Tuning a helical minibinder against a YjbQ family protein

The target was a YjbQ family protein from Thermoprotei, or possibly one domain of it. The site was a patch made mostly of loops, with a few helical residues, and the binder was an 84-residue minibinder.

Target sequence: MRILKQEDFFIVTHGPTKLFDITERVAEIAKDIDIGLVNVFSKGSTGGLVVLPRDSNTIENYEKDLWKLIPIYGWRHPGNAYAHLRSSLIGTSINVIVEKGKLLLPPRNGIFFLENQFTNARRRHILVTIIVE

Starting binder: GKTPEQLRDEIAFLKDPILQFKIALAFQRAEKRRAKRALRNGTSGRSKRELRQAIRDAKSNIREAKSAIRYFKREKRGVERELQ

This is the structural model for those sequences.
Amino acid sequence: MRILKQEDFFIVTHGPTKLFDITERVAEIAKDIDIGLVNVFSKGSTGGLVVLPRDSNTIENYEKDLWKLIPIYGWRHPGNAYAHLRSSLIGTSINVIVEKGKLLLPPRNGIFFLENQFTNARRRHILVTIIVE
Amino acid sequence: GKTPEQLRDEIAFLKDPILQFKIALAFQRAEKRRAKRALRNGTSGRSKRELRQAIRDAKSNIREAKSAIRYFKREKRGVERELQ
């Protein structure tokens, strides 16, 4: 296996608990690949990556439910422990297959960056690595 | 456009982040007090350097929690105005 391509991009986010659809950015990078493994990595420990249905109801429900699943208080480490815990539980890296230039995602799903940190505007660095045989 | 019911649900939901950051604020204020007391008394297993860092961290976390509370209160007021 070898790295065929590695590209990066930035998004500006706000949070906490907001999802940002990055599907098209990843798809553009992978569009010329016949078959490969696409690794998407968020360079940081306070944001996560997740595959979800793209409809607004699913997104809003996920954002609201995360407040119940991992509240922002009660953790032993002071400060933004909630952001690190949410990010580590969800994961900061995902793998998606590309085939004939298309990301093999479940129907009507997308790739989302989850901003777990309270911030008004944060530049987030996303790295896309494509591995082929 | 959201319906009045959707707006009322959002207002009710936004009370949760506000409460959570208020609880976090109280914890950080208590942590700051404990670290300051330990630094004065020399009764902690932590070094003075570690205690000073804990105080700085608590101050930063207090600022963040206050900012987050203000942000979510503004969001809630915005939804309340839309409902009217």

Every effect reported here rests on how a structure prediction model scored the interface, so structures and outcomes alike were computed rather than measured. Each trial made one or two swaps in the binder and was compared with the parent sequence, meaning the best design up to that point. The first parent was the starting binder, which the model could not place on the target with confidence.

Trial 1. F13I/F21Y was predicted to bind worse than the start. Both swaps were in the binder's first helix, one trading a ring for a branched side chain and the other adding a hydroxyl. Neither design had a reliable pose, so contacts could not explain the difference.

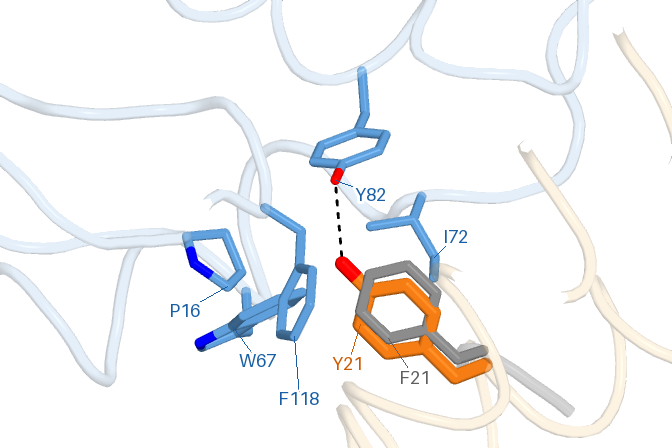
F21Y, with the old side chain in gray, the new one in orange, and target residues P16, W67, I72, Y82 and F118 in blue. The close-ups each come from a single predicted structure, whose polar contacts are dashed; the description keeps to bonds found in a majority of the models.

Trial 2. With F21I/I23P, predicted affinity fell. The binder's placement remained uncertain. Proline lacks the backbone hydrogen that a helix uses for bonding and may have disturbed the first helix, but its effect could not be separated from the loss of the ring at position 21.

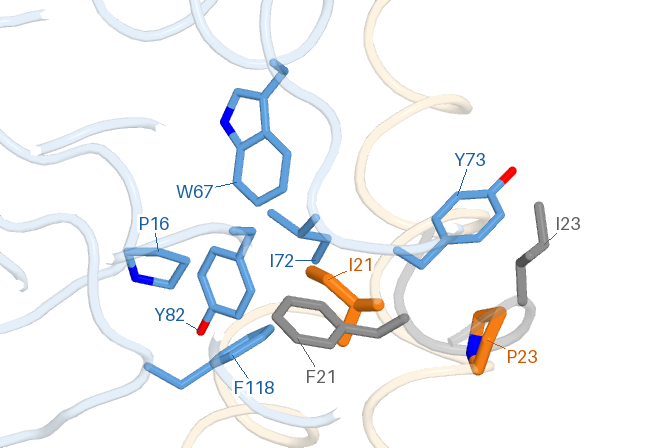
F21I/I23P, shown with target residues including W67, I72, Y73 and F118.

Trial 3. Q20F was inferior by the score. It replaced a polar amide in the first helix with a bulky, hydrophobic ring. With no trustworthy pose on either side of the comparison, the cause stayed open.

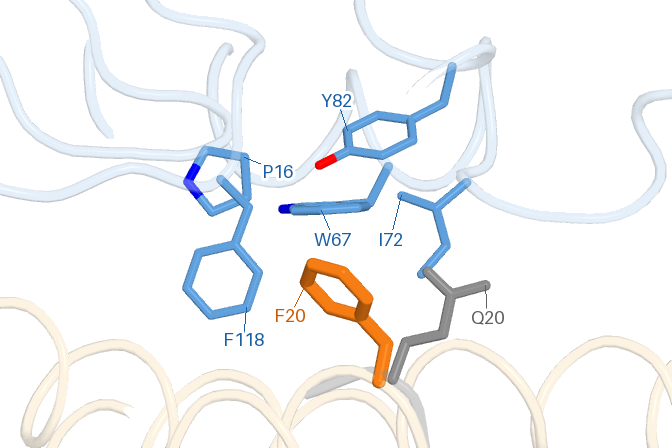
Q20F with target W67, I72, Y82 and F118, the old binder laid onto the new pose.

Trial 4. F21M/I23V gave a poorer predicted binder. Both positions stayed hydrophobic but became smaller. The model again settled on no clear arrangement, leaving no contacts to interpret, and the start remained the parent sequence.

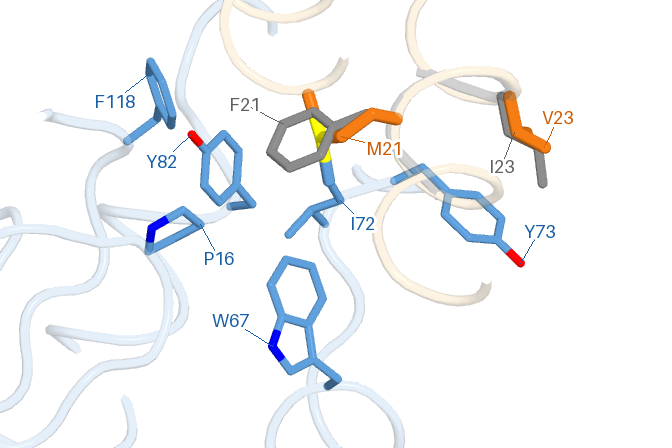
F21M/I23V, shown with target residues including P16, W67, I72 and Y73.

Trial 5. N61Y, in the second helix, raised predicted affinity. The binder now took a confident pose, with the new tyrosine lying against target P78 and G79. Proline and glycine offer a compact, exposed surface that an aromatic ring can cover, which may have helped anchor the binder. The swap was carried forward.

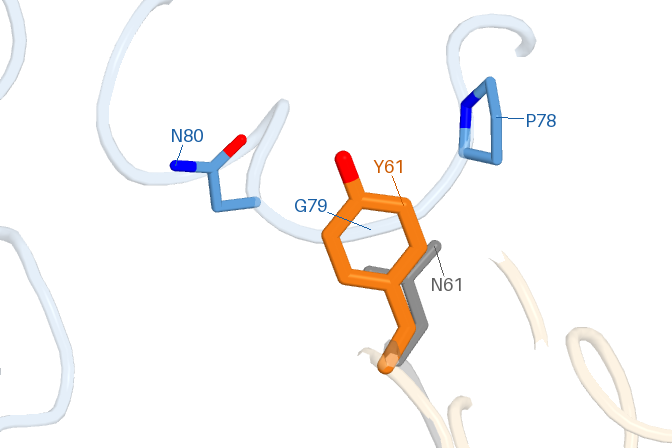
N61Y beside target P78, G79 and N80.

Trial 6. Q20L/A24F was predicted to bind far worse, and the pose became uncertain. In the parent, binder Q20 had hydrogen-bonded to the backbone of target W67 and I72 while resting against P71, I72 and Y73. Binder A24 had only grazed target I72 and Y73. A leucine side chain cannot form those bonds, and phenylalanine may have been too bulky at position 24, so either swap could have been responsible.

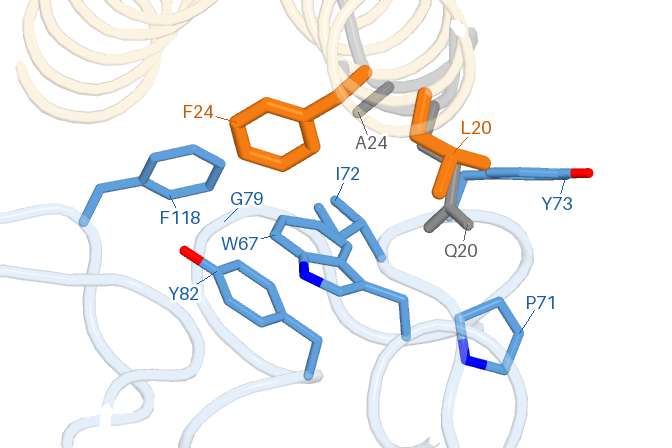
Q20L/A24F with target residues including W67, P71, I72, Y73 and Y82.

Trial 7. F27E/A68G was superior by the score. Binder F27 had made no consistent contact, whereas the glutamate lay against target Y73 and hydrogen-bonded to the backbone of G74. In the second helix, glycine at position 68 gave up most of alanine's contact with target F118, and binder F21 gained a contact with that ring. The new bond or the repacking could have helped, and both swaps were kept.

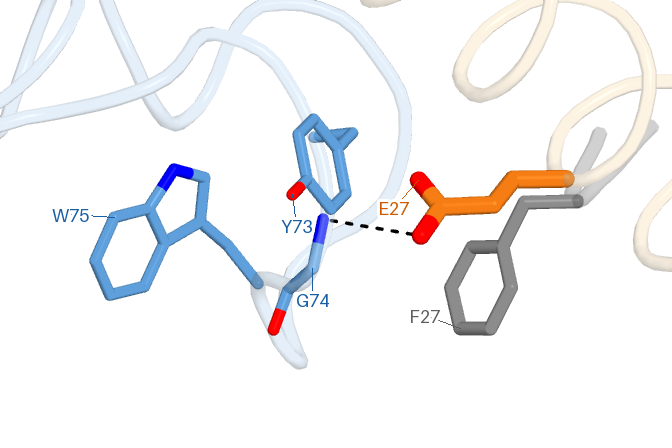
F27E beside target Y73, G74 and W75.

Trial 8. With A24G, predicted affinity fell sharply, and the model could no longer place the binder reliably. The alanine had only brushed target I72 and Y73, so lost contact seemed too small an explanation. Glycine may instead have loosened the helix between binder Q20 and E27, both of which bonded to the target's backbone.

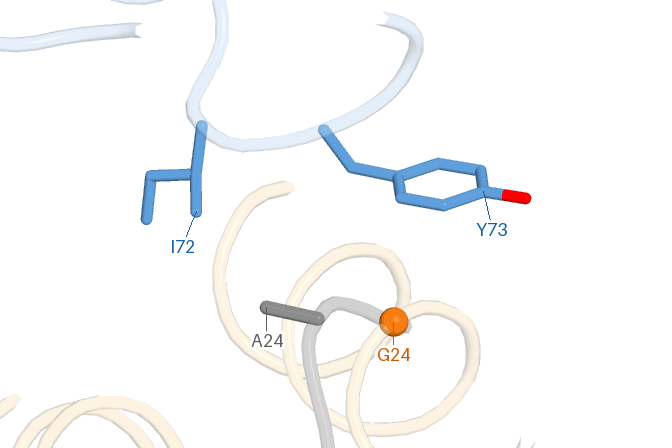
A24G beside target I72 and Y73.

Trial 9. I23K/A24L made a better predicted binder. The lysine preserved isoleucine's packing against target Y73 and added a hydrogen bond to it, as a long carbon chain with a polar tip can. The leucine reached target Y82, where alanine had only skimmed I72 and Y73. Either gain could have mattered, and the pair entered the parent sequence.

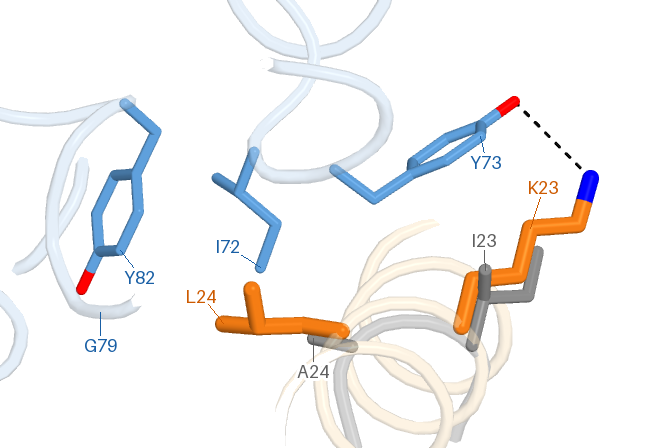
I23K/A24L with target I72, Y73, G79 and Y82.

Trial 10. F13L/Y61D was far inferior by the score. Binder F13 had rested on target K64 and W67, but leucine reached only K64. The aspartate hydrogen-bonded to the backbone of target G79 and N80, while losing tyrosine's packing on N80. Elsewhere, binder F21 left target F118 and binder E64 gained packing on target Y82. The new contacts apparently did not make up for removing two aromatic rings.

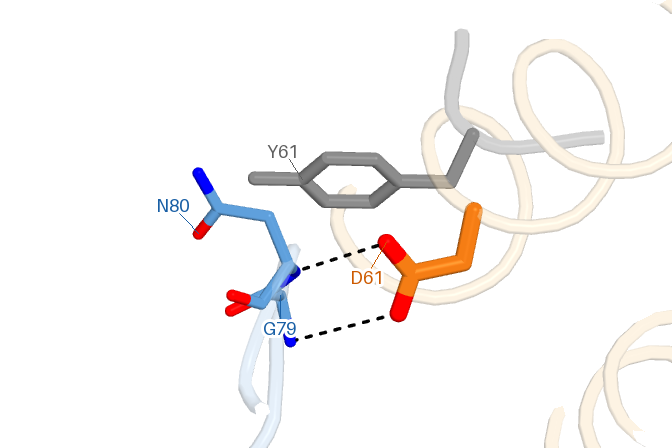
Y61D beside target G79 and N80.

Trial 11. For D16S/Q20I, predicted affinity was much lower, and no dependable pose remained. Binder D16 had hardly touched target W67, whereas Q20 had bonded to the target's backbone and nestled among W67, P71, I72 and Y73. That made the loss of glutamine the likelier cause, although the swaps were not tested separately.

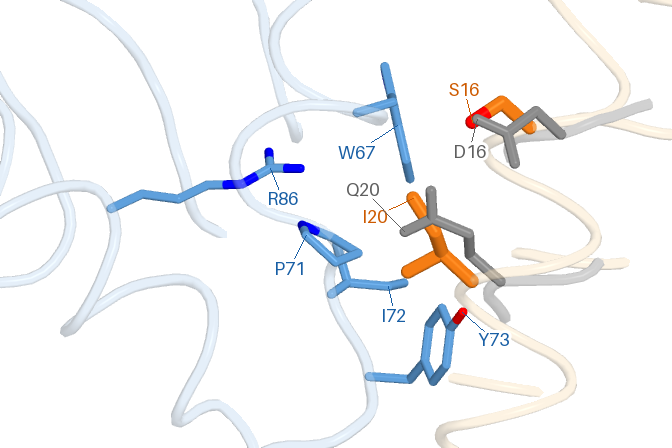
D16S/Q20I laid onto the parent's pose, with target W67, P71, I72, Y73 and R86.

Trial 12. Q20N/E27D was predicted to bind far worse, and its placement was uncertain. Each swap kept the functional group but shortened the side chain by one carbon. Since the parent's residues had bonded to the backbone of target W67, I72 and G74, the result suggested that reach mattered at one or both positions.

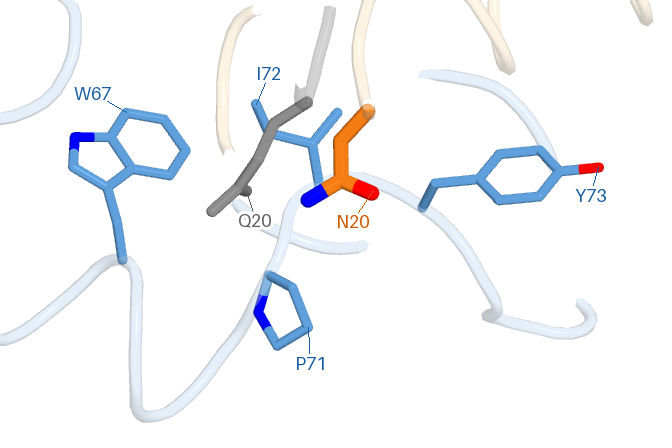
Q20N with target W67, P71, I72 and Y73.

Trial 13. F13I/G68A produced a much poorer predicted binder. The isoleucine held on to target K64 but lost W67, as leucine had in trial 10. Alanine regained its contact with target F118, and binder Q28 picked up target P78. The repeated loss of W67 pointed toward position 13, though the restored methyl group at 68 could also have contributed.

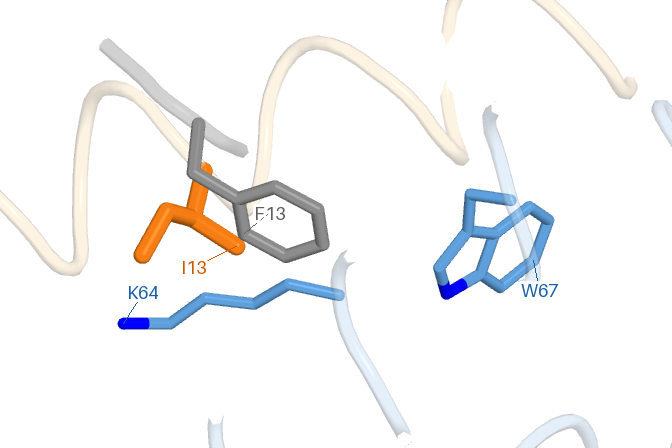
F13I beside target K64 and W67.

Trial 14. With Q20L/S67A, predicted affinity fell steeply, and the binder lost its defined pose. Binder S67 had lain against target F118, so that swap may have played a part. Still, the pattern matched trials 6, 11 and 12, implicating the backbone hydrogen bonds made by binder Q20.

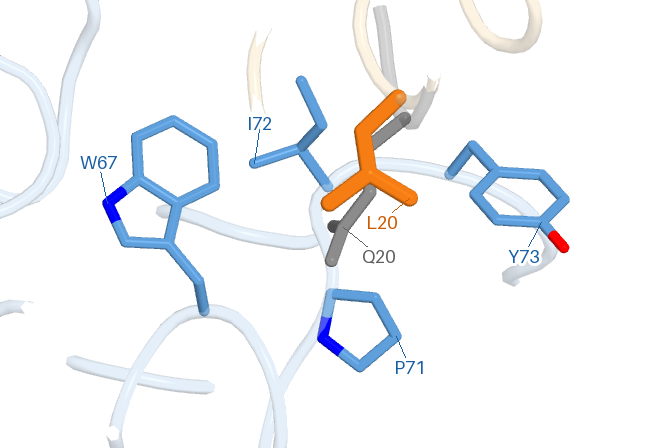
Q20L with target W67, P71, I72 and Y73.

Trial 15. F21V/E27Y was far inferior by the score. Binder F21 had spanned target P16, W67, I72 and F118, and the smaller valine kept only the last two. Tyrosine at 27 met target P78, giving up glutamate's contacts with Y73 and G74. Binder E64 also lost its hydrogen bonds to target Y82 and Q117 and its packing on F118. With losses so widespread, neither swap could be singled out.

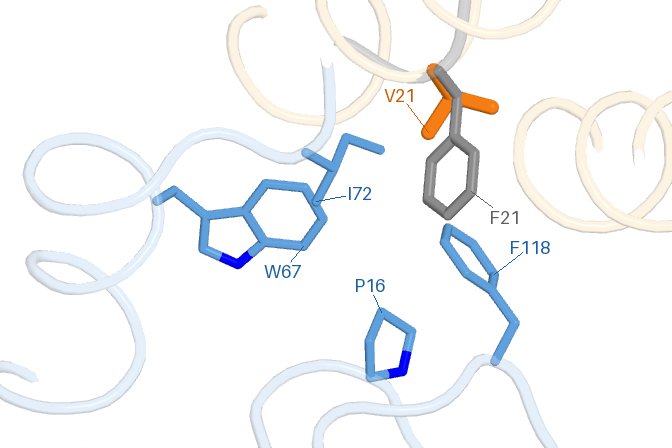
F21V with target P16, W67, I72 and F118.

Trial 16. E64M left predicted affinity about the same. Methionine retained the contact with target F118 but not glutamate's hydrogen bonds to Y82 and Q117. Meanwhile, binder Q28 gained packing on target P78, and binder Y61 bonded to target N80. Either the lost bonds were worth little or these gains offset them. The swap was not kept.

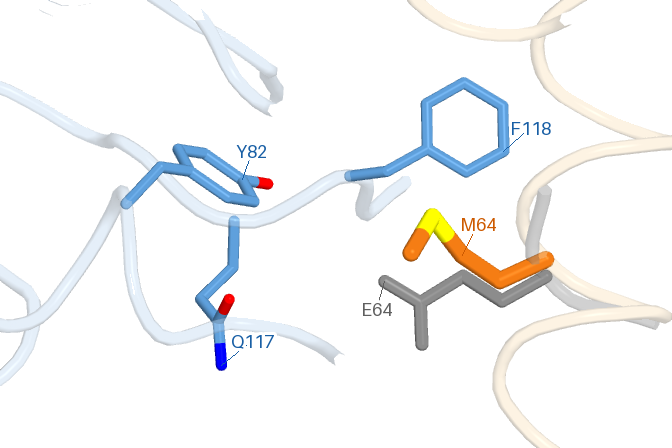
E64M beside target Y82, Q117 and F118.

Trial 17. R49A/Y71N was predicted to bind better, and both swaps were kept. Binder position 71 traded packing on target F118 for a hydrogen bond to N120, a natural partner for another amide. The extra contacts of binder Q28 and Y61 seen in trial 16 appeared again, while binder E64 lost its bonds to target Y82 and Q117, and binder F72 left target P16. Position 49 had no lasting contact before or after, making Y71N the more plausible contributor, though an unproven one.

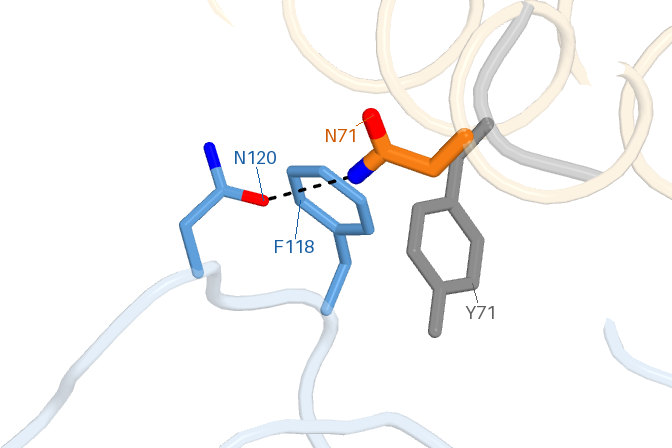
Y71N beside target F118 and N120.

Trial 18. For F21Y/Q28S, predicted affinity was lower. Tyrosine kept target W67 and I72 but lost P16 and F118, perhaps because its hydroxyl suited that hydrophobic cluster poorly. The short serine lost glutamine's packing on target P78 and its bond to the G79 backbone. Binder N71 also lost its bond to target N120, although binder E64 regained one to target Y82. Either swap could have caused the decline.

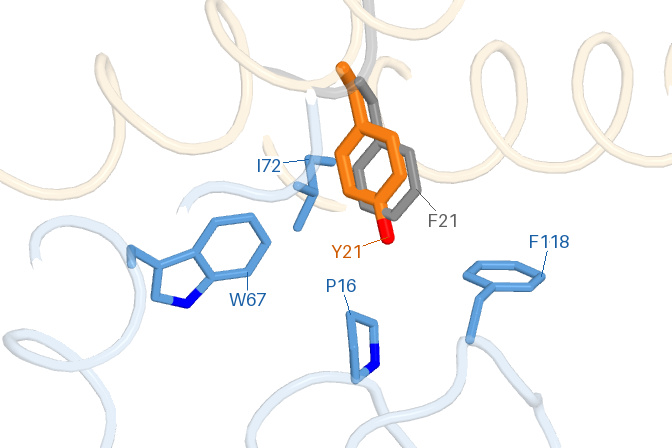
F21Y with target P16, W67, I72 and F118.

The best design overall came from trial 17. It carried I23K/A24L/F27E/R49A/N61Y/A68G/Y71N, had a confidently modelled interface, and was predicted to bind far better than the start.

Final binder: GKTPEQLRDEIAFLKDPILQFKKLLAEQRAEKRRAKRALRNGTSGRSKAELRQAIRDAKSYIREAKSGIRNFKREKRGVERELQ

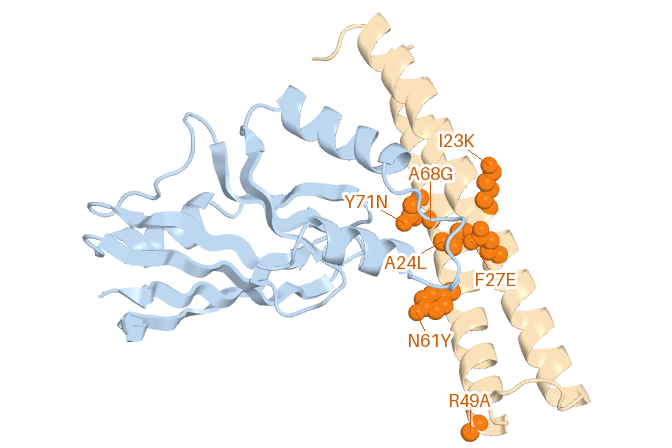
The final complex, with the target in pale blue, the binder in pale orange, and side chains that differ from the start as orange spheres.

The predictions favored long polar side chains that could reach the target's backbone. Chief among them was binder Q20, bonded to target W67 and I72, followed along the helix by E27 at target G74 and Q28 at target G79. Binder K23 and N71 added bonds to target Y73 and N120, though each arrived with a second swap.

They also favored hydrophobic cover around those bonds: binder F13 against target K64 and W67, binder F21 among target P16, W67, I72 and F118, and binder L24 against target I72 and Y82. Tyrosine at binder position 61, on the target's G79 and N80 loop, was the only improvement shown by a single swap. Position 64 accepted either glutamate or methionine.

The changes to avoid, by these predictions, were replacing Q20, even with asparagine, and putting glycine at position 24. Every design that altered F13 or F21, or replaced E27, Q28 or Y61, also scored worse, although that evidence came entirely from paired swaps.